# Side-chain changes in a nanobody designed against ribosomal protein bS20

A phenylalanine near the end of the target's last helix was the most distinctive residue of the site, lying among aliphatic side chains and flanked by arginines and lysines. The target was small ribosomal subunit protein bS20 from the PVC group of bacteria, and the binder was a 125-residue nanobody.

Target sequence: MAEEKSEKNKKTRRPSPLKRDIQDERRRLHNKQFRSRVRTTIRVLQEALQASDKAKHTEMLSELFSLMDKGVKTGVFKQNKADRTKSRFAKTA

Starting nanobody: QVQLVESGGGSVQAGGSLRLSCAASGQTDDIIILGWFRQAPGKEREGVAALITLGDVPYYADSVKGRFTVSLDNAKNTVYLQMNSLKPEDTALYYCAAIERGIKYLFSPSNYAYWGQGTQVTVSA

Folding the sequences together gives this model.
């Protein structure tokens, strides 16, 4: 919402392609922040495996699945990708 | 089925650099961990680096931390091992390997289902 107020007035000064560039950058930043959260979760999951901490491993796997679902909801992932990833990560050594 | 083909090996002097490539083909969407292993003559195969493909999460053996970098080009289905500050002790046959299911111990060769044929790296003093 707020982006329209300042960017709309700025739009009369900026071509339409520049407006698209701003929206693309916001999307890239959102995706980067989300992927960083996924990376952190995977690291803790792997650490729990190496430490044989089964309770933490289960907790972090559940957190990863929640992040995958949020990714689908916000358009970062397609449903098929989220479903395949959950299936592949659910099996442990 | 997944096929892995390594390339980029060769001979360099100590302090030099090499970049290994591992091209993956087949059902590569199933791969969740890509690993680099090496084996020197008379020694057991040891883990060097690994990458968890979701999130591109890298891991390194202590002996190579700070010198080697693993990365993935998803568009080319190719994993790279950039090896800097090479030492004679790095001389080995380097293998690429893959896991398609489960988060597992990264440097246990028995956890990897697919293996390349290897590429030789020789570092002279």
């Amino acid at each position: 919402m707020a982006e329209e107020k300042s960017e709309k007035n700025k739009k009369t000064r900026r071509p339409s392609p520049l407006k698209r560039d701003i929206q693309d950058e916001r999307r890239r930043l959102h995706n980067k922040q989300f992927r960083s959260r996924v990376r952190t979760t995977i690291r803790v999951l792997q650490e729990a495996l190496q430490a044989s901490d089964k309770a933490k491993h289960t907790e972090m796997l559940s957190e990863l699945f929640s992040l995958m679902d949020k990714g689908v909801k916000t358009g970062v992932f397609k449903q098929n990708k989220a479903d395949r990833t959950k299936s592949r990560f659910a099996k442990t050594a | 089925q997944v096929q892995l083909v390594e390339s980029g090996g060769g001979s360099v002097q100590a302090g030099g650099s090499l970049r290994l490539s591992c091209a993956a083909s087949g059902q590569t969407d199933d791969i969740i961990i890509l690993g680099w292993f090496r084996q020197a003559p008379g020694k057991e195969r040891e883990g060097v680096a690994a990458l968890i493909t979701l999130g591109d999460v890298p891991y390194y053996a202590d002996s190579v931390k700070g010198r080697f970098t693993v990365s993935l080009d998803n568009a080319k289905n190719t994993v790279y091992l950039q090896m800097n500050s090479l030492k004679p002790e790095d001389t080995a046959l380097y293998y690429c390997a893959a896991i398609e299911r489960g988060i597992k111990y990264l440097f246990s060769p028995s956890n990897y289902a697919y293996w390349g044929q290897g590429t030789q790296v020789t570092v002279s003093a």

All structures and outcomes were computed by a predictive model, not measured, and real binding may differ. Numbering is sequential along each chain and follows no antibody scheme. Every change was made in the nanobody's binding loops (CDR1 to CDR3), and each variant was built on and compared with the current lead, initially the starting design.

## Aspartate 30 to glutamate, valine 57 to aspartate

In CDR1, Asp30 formed salt bridges with the target's Arg84 and Arg88; in CDR2, Val57 rested against its Arg39 and Ile42. The two changes amounted to a large downgrade in predicted binding. The model could not place the variant reliably, so it was unclear whether the longer acid or the charge beside Ile42 was responsible.

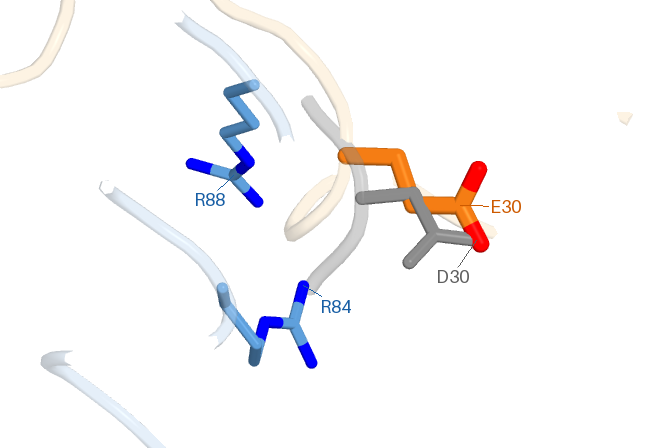
Aspartate 30 to glutamate near Arg84 and Arg88, with the old side chain gray, the new one orange and target residues blue. Each close-up shows one of several predicted models, with close polar atoms joined by dashes; some don't hold up in repeat predictions, and the text doesn't count them.

## Isoleucine 52 to tyrosine, tyrosine 59 to serine

Both positions lay in CDR2, where Ile52 contacted the target's Ile42 and Phe89, and Tyr59 its Gln46. This pair was predicted to impair binding severely. No dependable complex emerged; crowding at 52 and lost contact at 59 were both plausible causes.

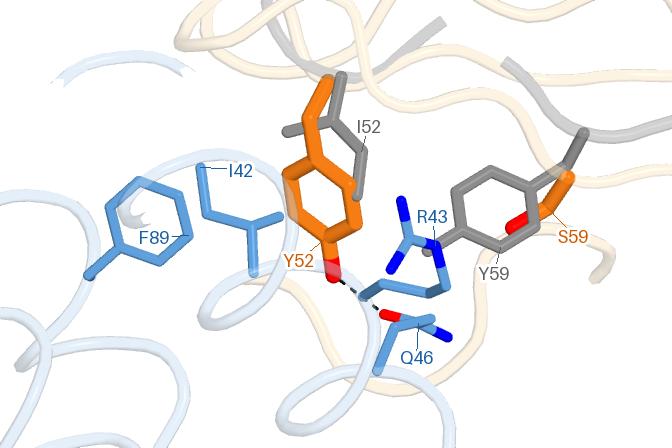
Isoleucine 52 to tyrosine and tyrosine 59 to serine, with the target's Ile42, Gln46 and Phe89.

## Isoleucine 103 to valine

Ile103, in CDR3, lay against the target's Gln46 and Phe89. Carrying valine there, the binder was predicted to bind far better, and it became the current lead. Val103 gave up that packing but hydrogen-bonded to Gln46 through its backbone. The binder's Glu100 gained a salt bridge with Arg88 and its Ile32 reached Thr85, although some CDR3 contacts were lost. The smaller side chain may have let the loop settle differently.

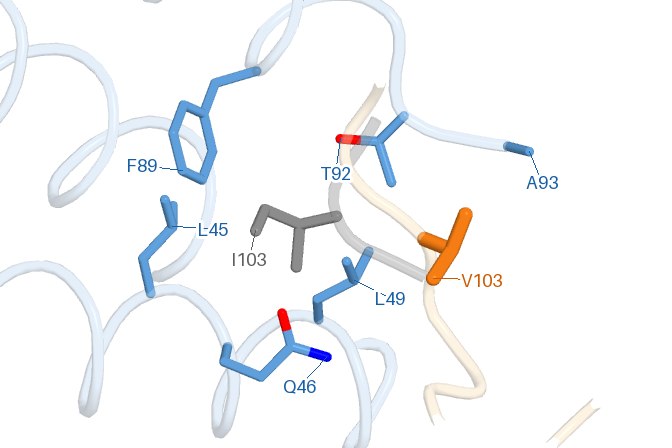
Isoleucine 103 to valine, with the target's Gln46, Leu49 and Phe89.

## Glycine 55 to tyrosine

Gly55, in CDR2, made a backbone hydrogen bond to the target's Arg39. With tyrosine, the computed binding outlook was strongly negative. The variant's position on the target was uncertain, so contacts offered no explanation, though the large polar ring may have been hard to accommodate.

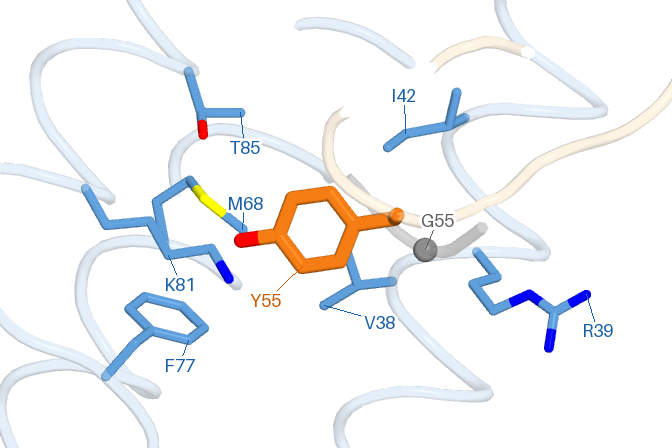
Glycine 55 to tyrosine, with the target's Val38, Arg39, Met68 and Phe77.

## Valine 103 to glutamate

The binder's Val103 engaged the target's Gln46 through its backbone. Glutamate proved a neutral change for predicted binding, and valine was retained. Glu103 kept the hydrogen bond, while the binder's Ile32 and Leu106 lost contact with Thr85 and Gln46, respectively. In this arrangement, position 103 apparently contributed mainly through its backbone.

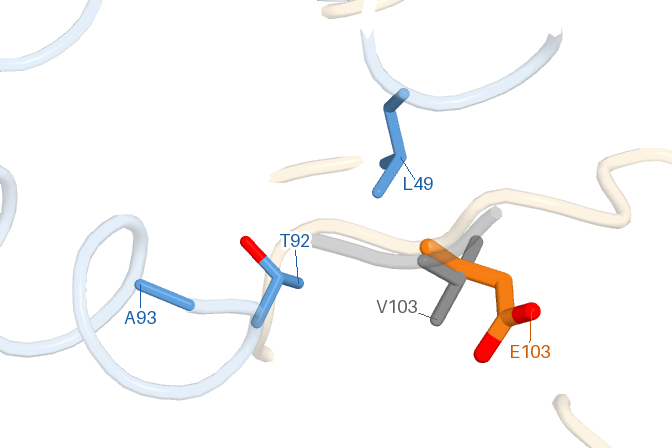
Valine 103 to glutamate, with the target's Leu49, Thr92 and Ala93.

## Isoleucine 32 to glutamate, proline 58 to valine

Ile32, in CDR1, leaned on the target's Thr85 and Arg88, whereas Pro58, in CDR2, only grazed its Arg39 and Arg43. Together the changes were expected to weaken binding greatly. No credible binding arrangement was found. Either charge at a packing position or the loss of proline's rigidity could have contributed.

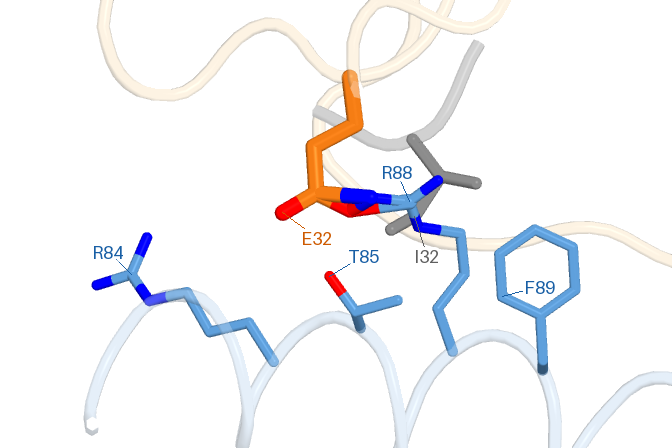
Isoleucine 32 to glutamate, with the target's Thr85, Arg88 and Phe89.

## Aspartate 29 to tyrosine, glycine 55 to glutamate

Asp29, in CDR1, scarcely reached the target's Lys81, and the binder's Gly55 held its backbone bond to Arg39. With both changes, the binder was expected to bind worse than the current lead. Yet Tyr29 gained contact with Arg84, and Glu55 kept the bond, packed against Arg35, Val38 and Arg39, and formed a salt bridge with Arg35. The binder's Ile32 left Thr85, but the contacts did not clearly explain the decline.

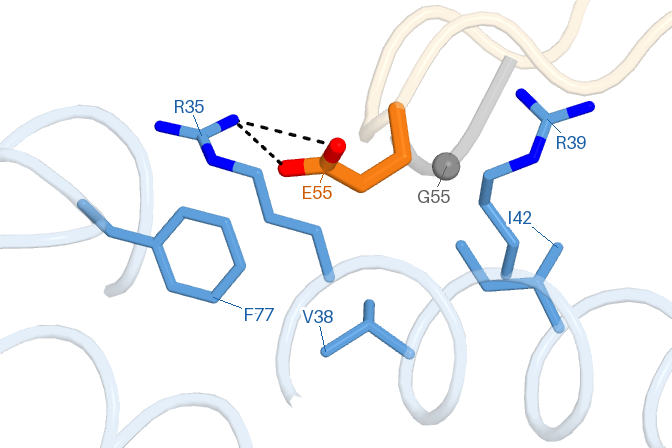
Glycine 55 to glutamate, with the target's Arg35, Val38 and Arg39.

## Arginine 101 to glutamine, glycine 102 to tyrosine

These CDR3 residues made only marginal contact, Arg101 with the target's Arg88 and Lys91, and Gly102 with its Arg88 and Ala93. The predicted outlook for binding was positive, and this variant became the current lead.

Gln101 remained peripheral. Tyr102 packed among the target's Leu45, Gln46, Leu49, Phe89 and Thr92, hydrogen-bonded to the side chain and backbone of Gln46, and paired its own backbone with that of Ala93. Filling this largely hydrophobic groove plausibly outweighed losses elsewhere, including the binder's Glu100 salt bridge. Removing a positive charge near a basic surface may also have helped, and the two effects were not separated.

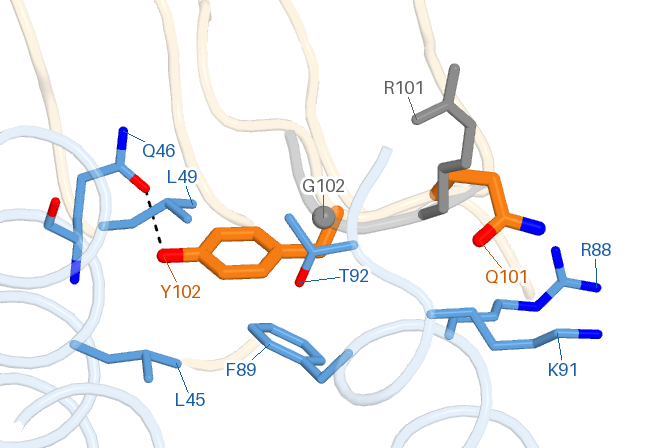
Arginine 101 to glutamine and glycine 102 to tyrosine, with the target's Leu45, Gln46, Leu49 and Phe89.

## Glycine 55 to leucine, tyrosine 59 to phenylalanine

In CDR2, Gly55 was bonded to the target's Arg39, and Tyr59 rested on its Gln46. The pair was a downgrade to modelled binding. Leu55 kept the bond and contacted Arg35, Val38, Arg39 and Phe77, while Phe59 added Arg43. However, the binder's Leu54 lost the target's Val38 and Leu64, and its Ile32 lost Phe89, suggesting that new packing came at the expense of established packing.

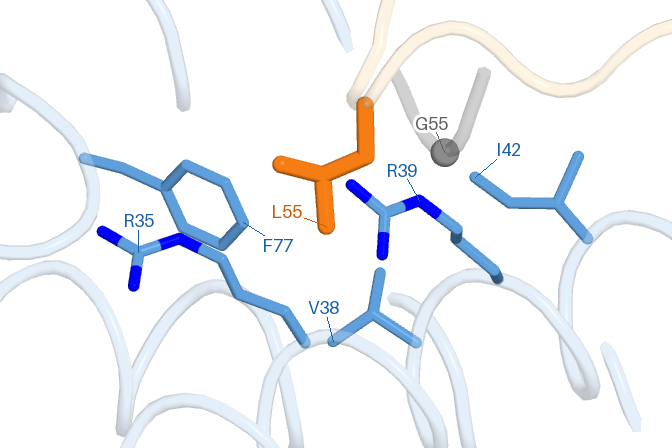
Glycine 55 to leucine, with the target's Arg35, Val38, Arg39 and Phe77.

## Glycine 55 to phenylalanine, tyrosine 102 to asparagine

The binder's Gly55 offered only its backbone to the target's Arg39, while Tyr102 filled the groove beside Gln46. The combination made little difference to predicted binding and was not carried forward. Phe55 spread across the target's Val38, Ile42, Met68, Phe77, Lys81 and Thr85. Asn102 kept bonds to Gln46 and Ala93 but packed only against Phe89, and the binder's Asp30 lost its Arg84 salt bridge. A gain at 55 may have offset these losses, although neither change was tested alone.

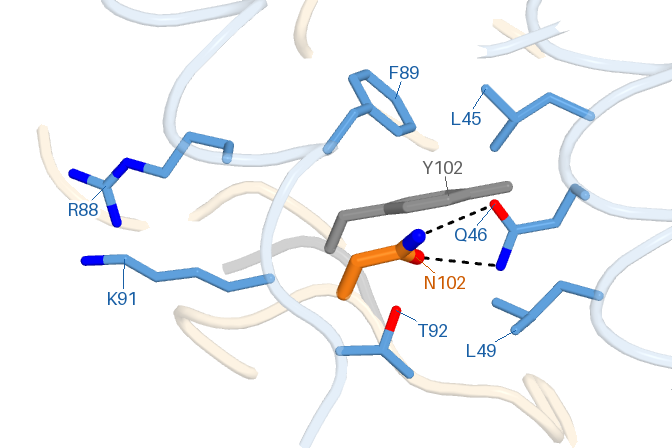
Tyrosine 102 to asparagine, with the target's Gln46, Leu49 and Phe89.

## Aspartate 29 to tyrosine, isoleucine 32 to lysine

Within CDR1, Asp29 brushed the target's Lys81 and Arg84, and Ile32 packed against its Arg88 and Phe89. Carrying both changes, the binder was predicted to bind far worse. The model found no trustworthy complex. Removing an acid and adding a base beside these arginines could have caused repulsion.

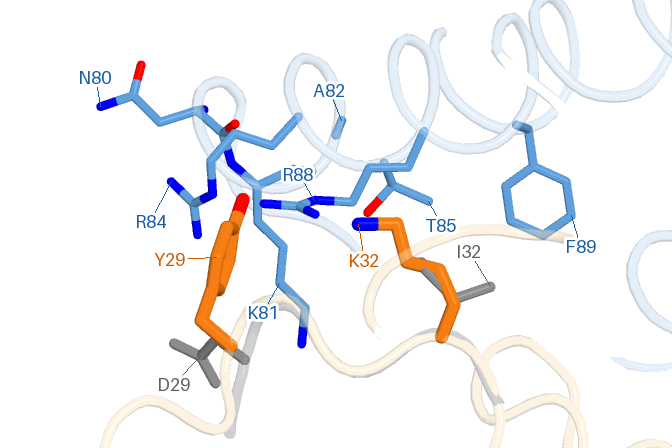
Aspartate 29 to tyrosine and isoleucine 32 to lysine, laid onto the earlier design's pose near the target's Arg84, Arg88 and Phe89.

## Tyrosine 102 to aspartate

The binder's Tyr102 combined hydrogen bonds to the target's Gln46 with packing from Leu45 to Phe89. For aspartate, the predicted binding outlook was sharply negative. The variant could not be positioned with confidence. A short, charged side chain presumably suited the hydrophobic groove poorly.

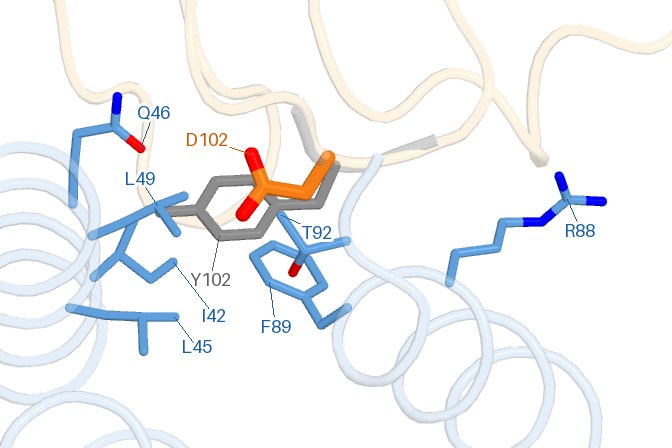
Tyrosine 102 to aspartate, laid onto the earlier design's pose near the target's Leu45, Gln46 and Phe89.

## Glycine 55 to leucine

Here the binder's Gly55, bonded to the target's Arg39, was changed alone. Leucine represented a downgrade in expected binding. It made the same contacts as when paired with Phe59, and the binder's Leu54 again lost Val38 and Leu64, and its Ile32 again lost Phe89. Leucine therefore seemed sufficient to explain the earlier decline, perhaps by displacing its neighbour.

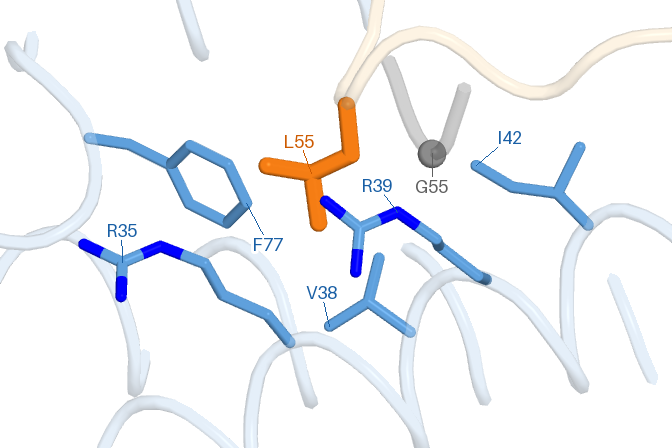
Glycine 55 to leucine, with the target's Val38, Arg39 and Ile42.

## Aspartate 30 to serine, isoleucine 52 to leucine

The binder's Asp30 was paired with the target's Arg84 and Arg88, and its Ile52 touched Ile42. These changes were predicted to harm binding substantially. Ser30 made only a backbone hydrogen bond to Arg88, Leu52 still contacted Ile42, and the binder's Leu54 lost Leu64. The missing salt bridges were the likeliest cause, though this was not isolated.

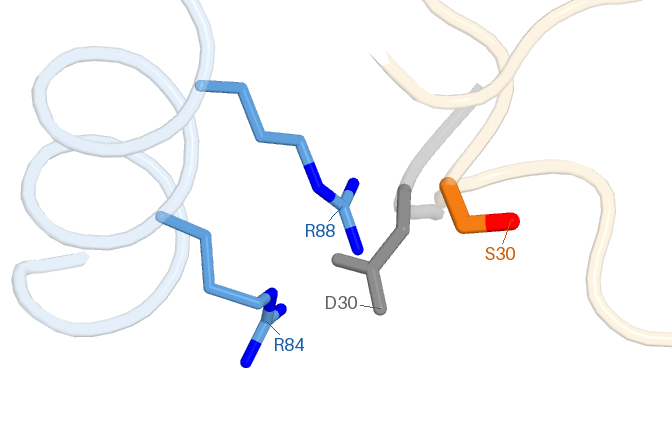
Aspartate 30 to serine, with the target's Arg84 and Arg88.

## Isoleucine 52 to valine, tyrosine 59 to arginine

In CDR2, Ile52 met the target's Ile42, and Tyr59 its Gln46. So altered, the binder was modelled as binding far worse than the current lead. Val52 touched Ile42 and Phe89, and CDR3 gained contacts with Arg88, but Arg59 moved to Gln50 and the binder's Leu54 lost Leu64. The contacts hardly explained so large a decline; added positive charge near a basic target may have contributed.

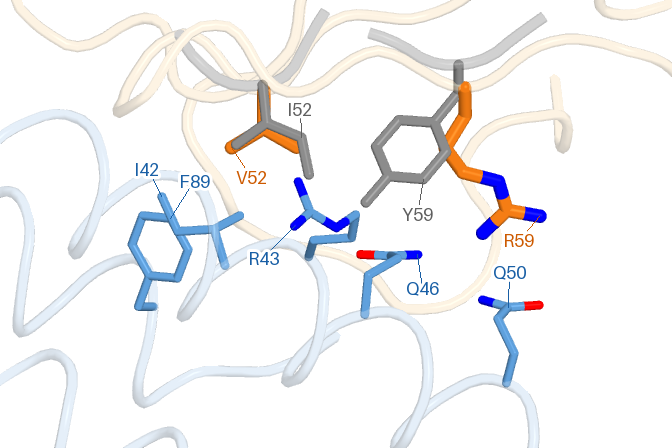
Isoleucine 52 to valine and tyrosine 59 to arginine, with the target's Ile42, Gln46, Gln50 and Phe89.

## Leucine 54 to aspartate, leucine 106 to threonine

Leu54, in CDR2, occupied a pocket formed by the target's Val38, Ile42, Leu64, Met68, Phe77 and Phe89; Leu106, in CDR3, skimmed its Gln46. The computed outlook for binding was very poor. Thr106 stayed peripheral, while Asp54 left most of the pocket to hydrogen-bond with Thr85 and form a salt bridge with Arg88. The binder's Asp30 lost its own salt bridges. The new polar contacts probably could not repay these losses.

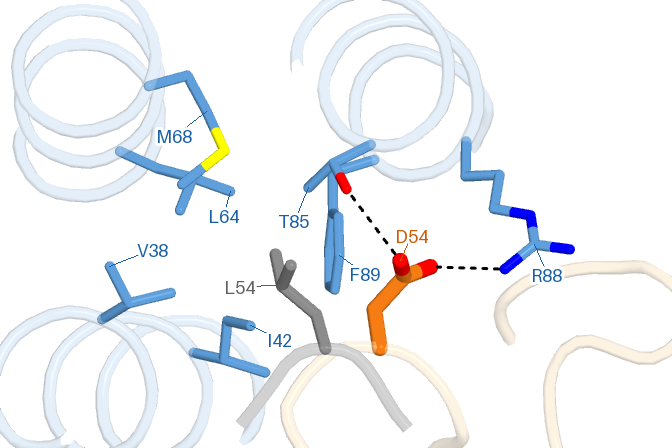
Leucine 54 to aspartate, with the target's Ile42, Leu64, Thr85 and Arg88.

## Tyrosine 102 to phenylalanine

This change removed only the hydroxyl from the binder's Tyr102, which packed in the groove and hydrogen-bonded to the target's Gln46 and Ala93. It was a downgrade to predicted binding. Phe102 still contacted Leu45, Gln46, Leu49 and Phe89, but lost Thr92 and the hydrogen bonds, even the backbone one to Ala93. The hydroxyl thus appeared to help seat the whole residue.

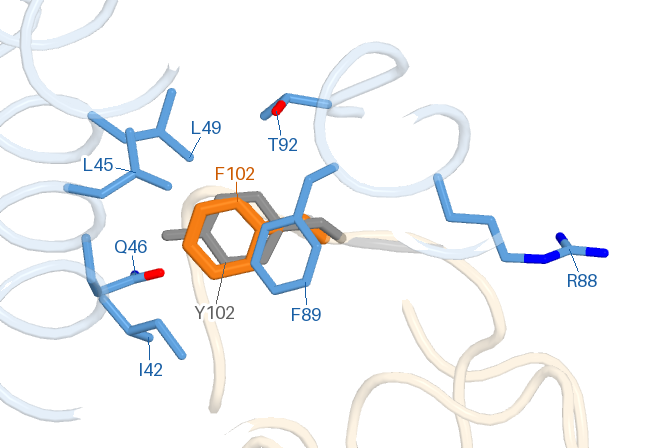
Tyrosine 102 to phenylalanine, with the target's Leu45, Gln46, Phe89 and Thr92.

## Leucine 54 to isoleucine, glutamine 101 to asparagine

The binder's Leu54 filled the hydrophobic pocket, whereas its Gln101 lay at the margin by the target's Arg88 and Lys91. The pair was predicted to weaken binding. Asn101 remained marginal, while Ile54 gained Thr85 but lost Val38, Leu64 and Phe89. New hydrogen bonds formed to the target's Lys81, but the binder's Asp30 and Gly55 lost their bonds to Arg88 and Arg39, respectively. Isoleucine's branching near the backbone may have fitted the pocket less well.

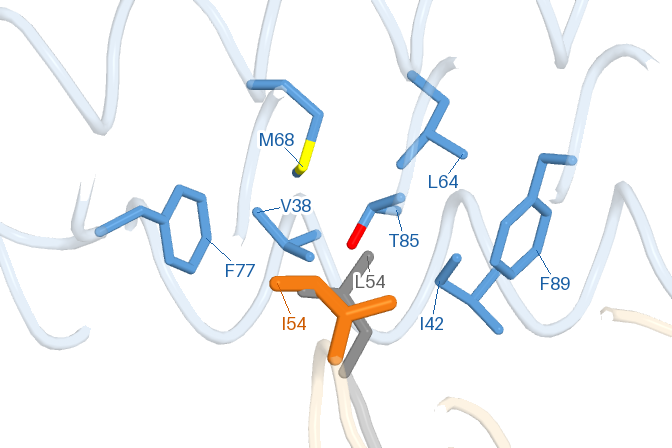
Leucine 54 to isoleucine, with the target's Val38, Leu64, Thr85 and Phe89.

## Isoleucine 32 to asparagine, tyrosine 102 to methionine

The binder's Ile32 lay against the target's Arg88 and Phe89, and its Tyr102 occupied the groove by Gln46. Carrying these changes, the binder was expected to bind worse. Asn32 preserved its predecessor's contacts. Met102 kept Gln46, Phe89 and the Ala93 backbone bond, but lost Leu45, Leu49, Thr92 and the Gln46 hydrogen bonds. This pointed to position 102 without excluding an effect at 32.

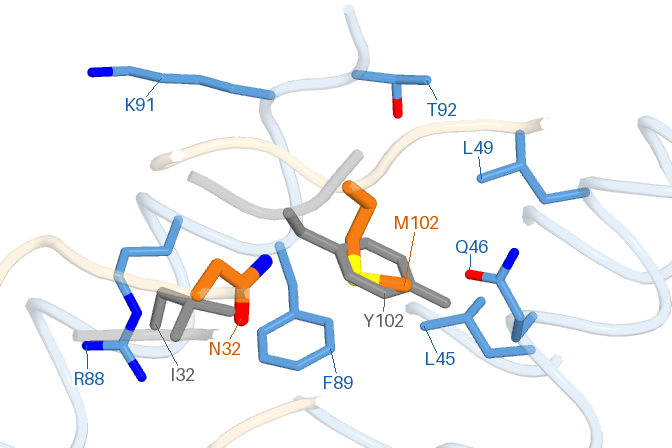
Isoleucine 32 to asparagine and tyrosine 102 to methionine, with the target's Gln46, Arg88 and Phe89.

## The final design and the target's preferences

The best design carried isoleucine 103 to valine, arginine 101 to glutamine and glycine 102 to tyrosine. Its interface was modelled with confidence, and it was predicted to bind far better than the starting nanobody.

Final sequence: QVQLVESGGGSVQAGGSLRLSCAASGQTDDIIILGWFRQAPGKEREGVAALITLGDVPYYADSVKGRFTVSLDNAKNTVYLQMNSLKPEDTALYYCAAIEQYVKYLFSPSNYAYWGQGTQVTVSA

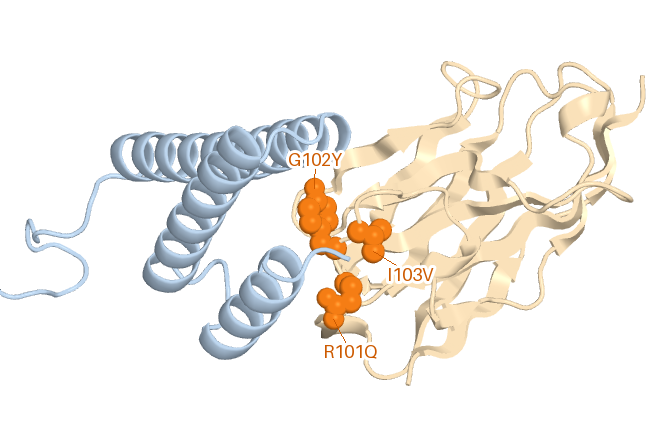
The final complex, with the target pale blue, the binder pale orange and the changed side chains as orange spheres.

The predictions favored two anchors that both touched the target's Phe89: leucine at binder position 54, in the pocket lined by Val38, Ile42, Leu64, Met68 and Phe77, and tyrosine at 102, packing against Leu45 and Leu49 while hydrogen-bonding to Gln46. They also favored aspartate at 30, facing the target's Arg84 and Arg88, and valine or glutamate over isoleucine at 103. The binder's Ile32, Ile52, Val57 and Tyr59 supplied supporting packing and seemed best retained, though they were changed only in pairs. Glycine remained the safest choice at 55, where only phenylalanine, in combination, matched it.

The predictions argued against acids at either anchor, against removing the Tyr102 hydroxyl and, less directly, against added positive charge near the target's arginines. Above all, they disfavored new contacts gained by unseating Leu54 or breaking the salt bridges of Asp30.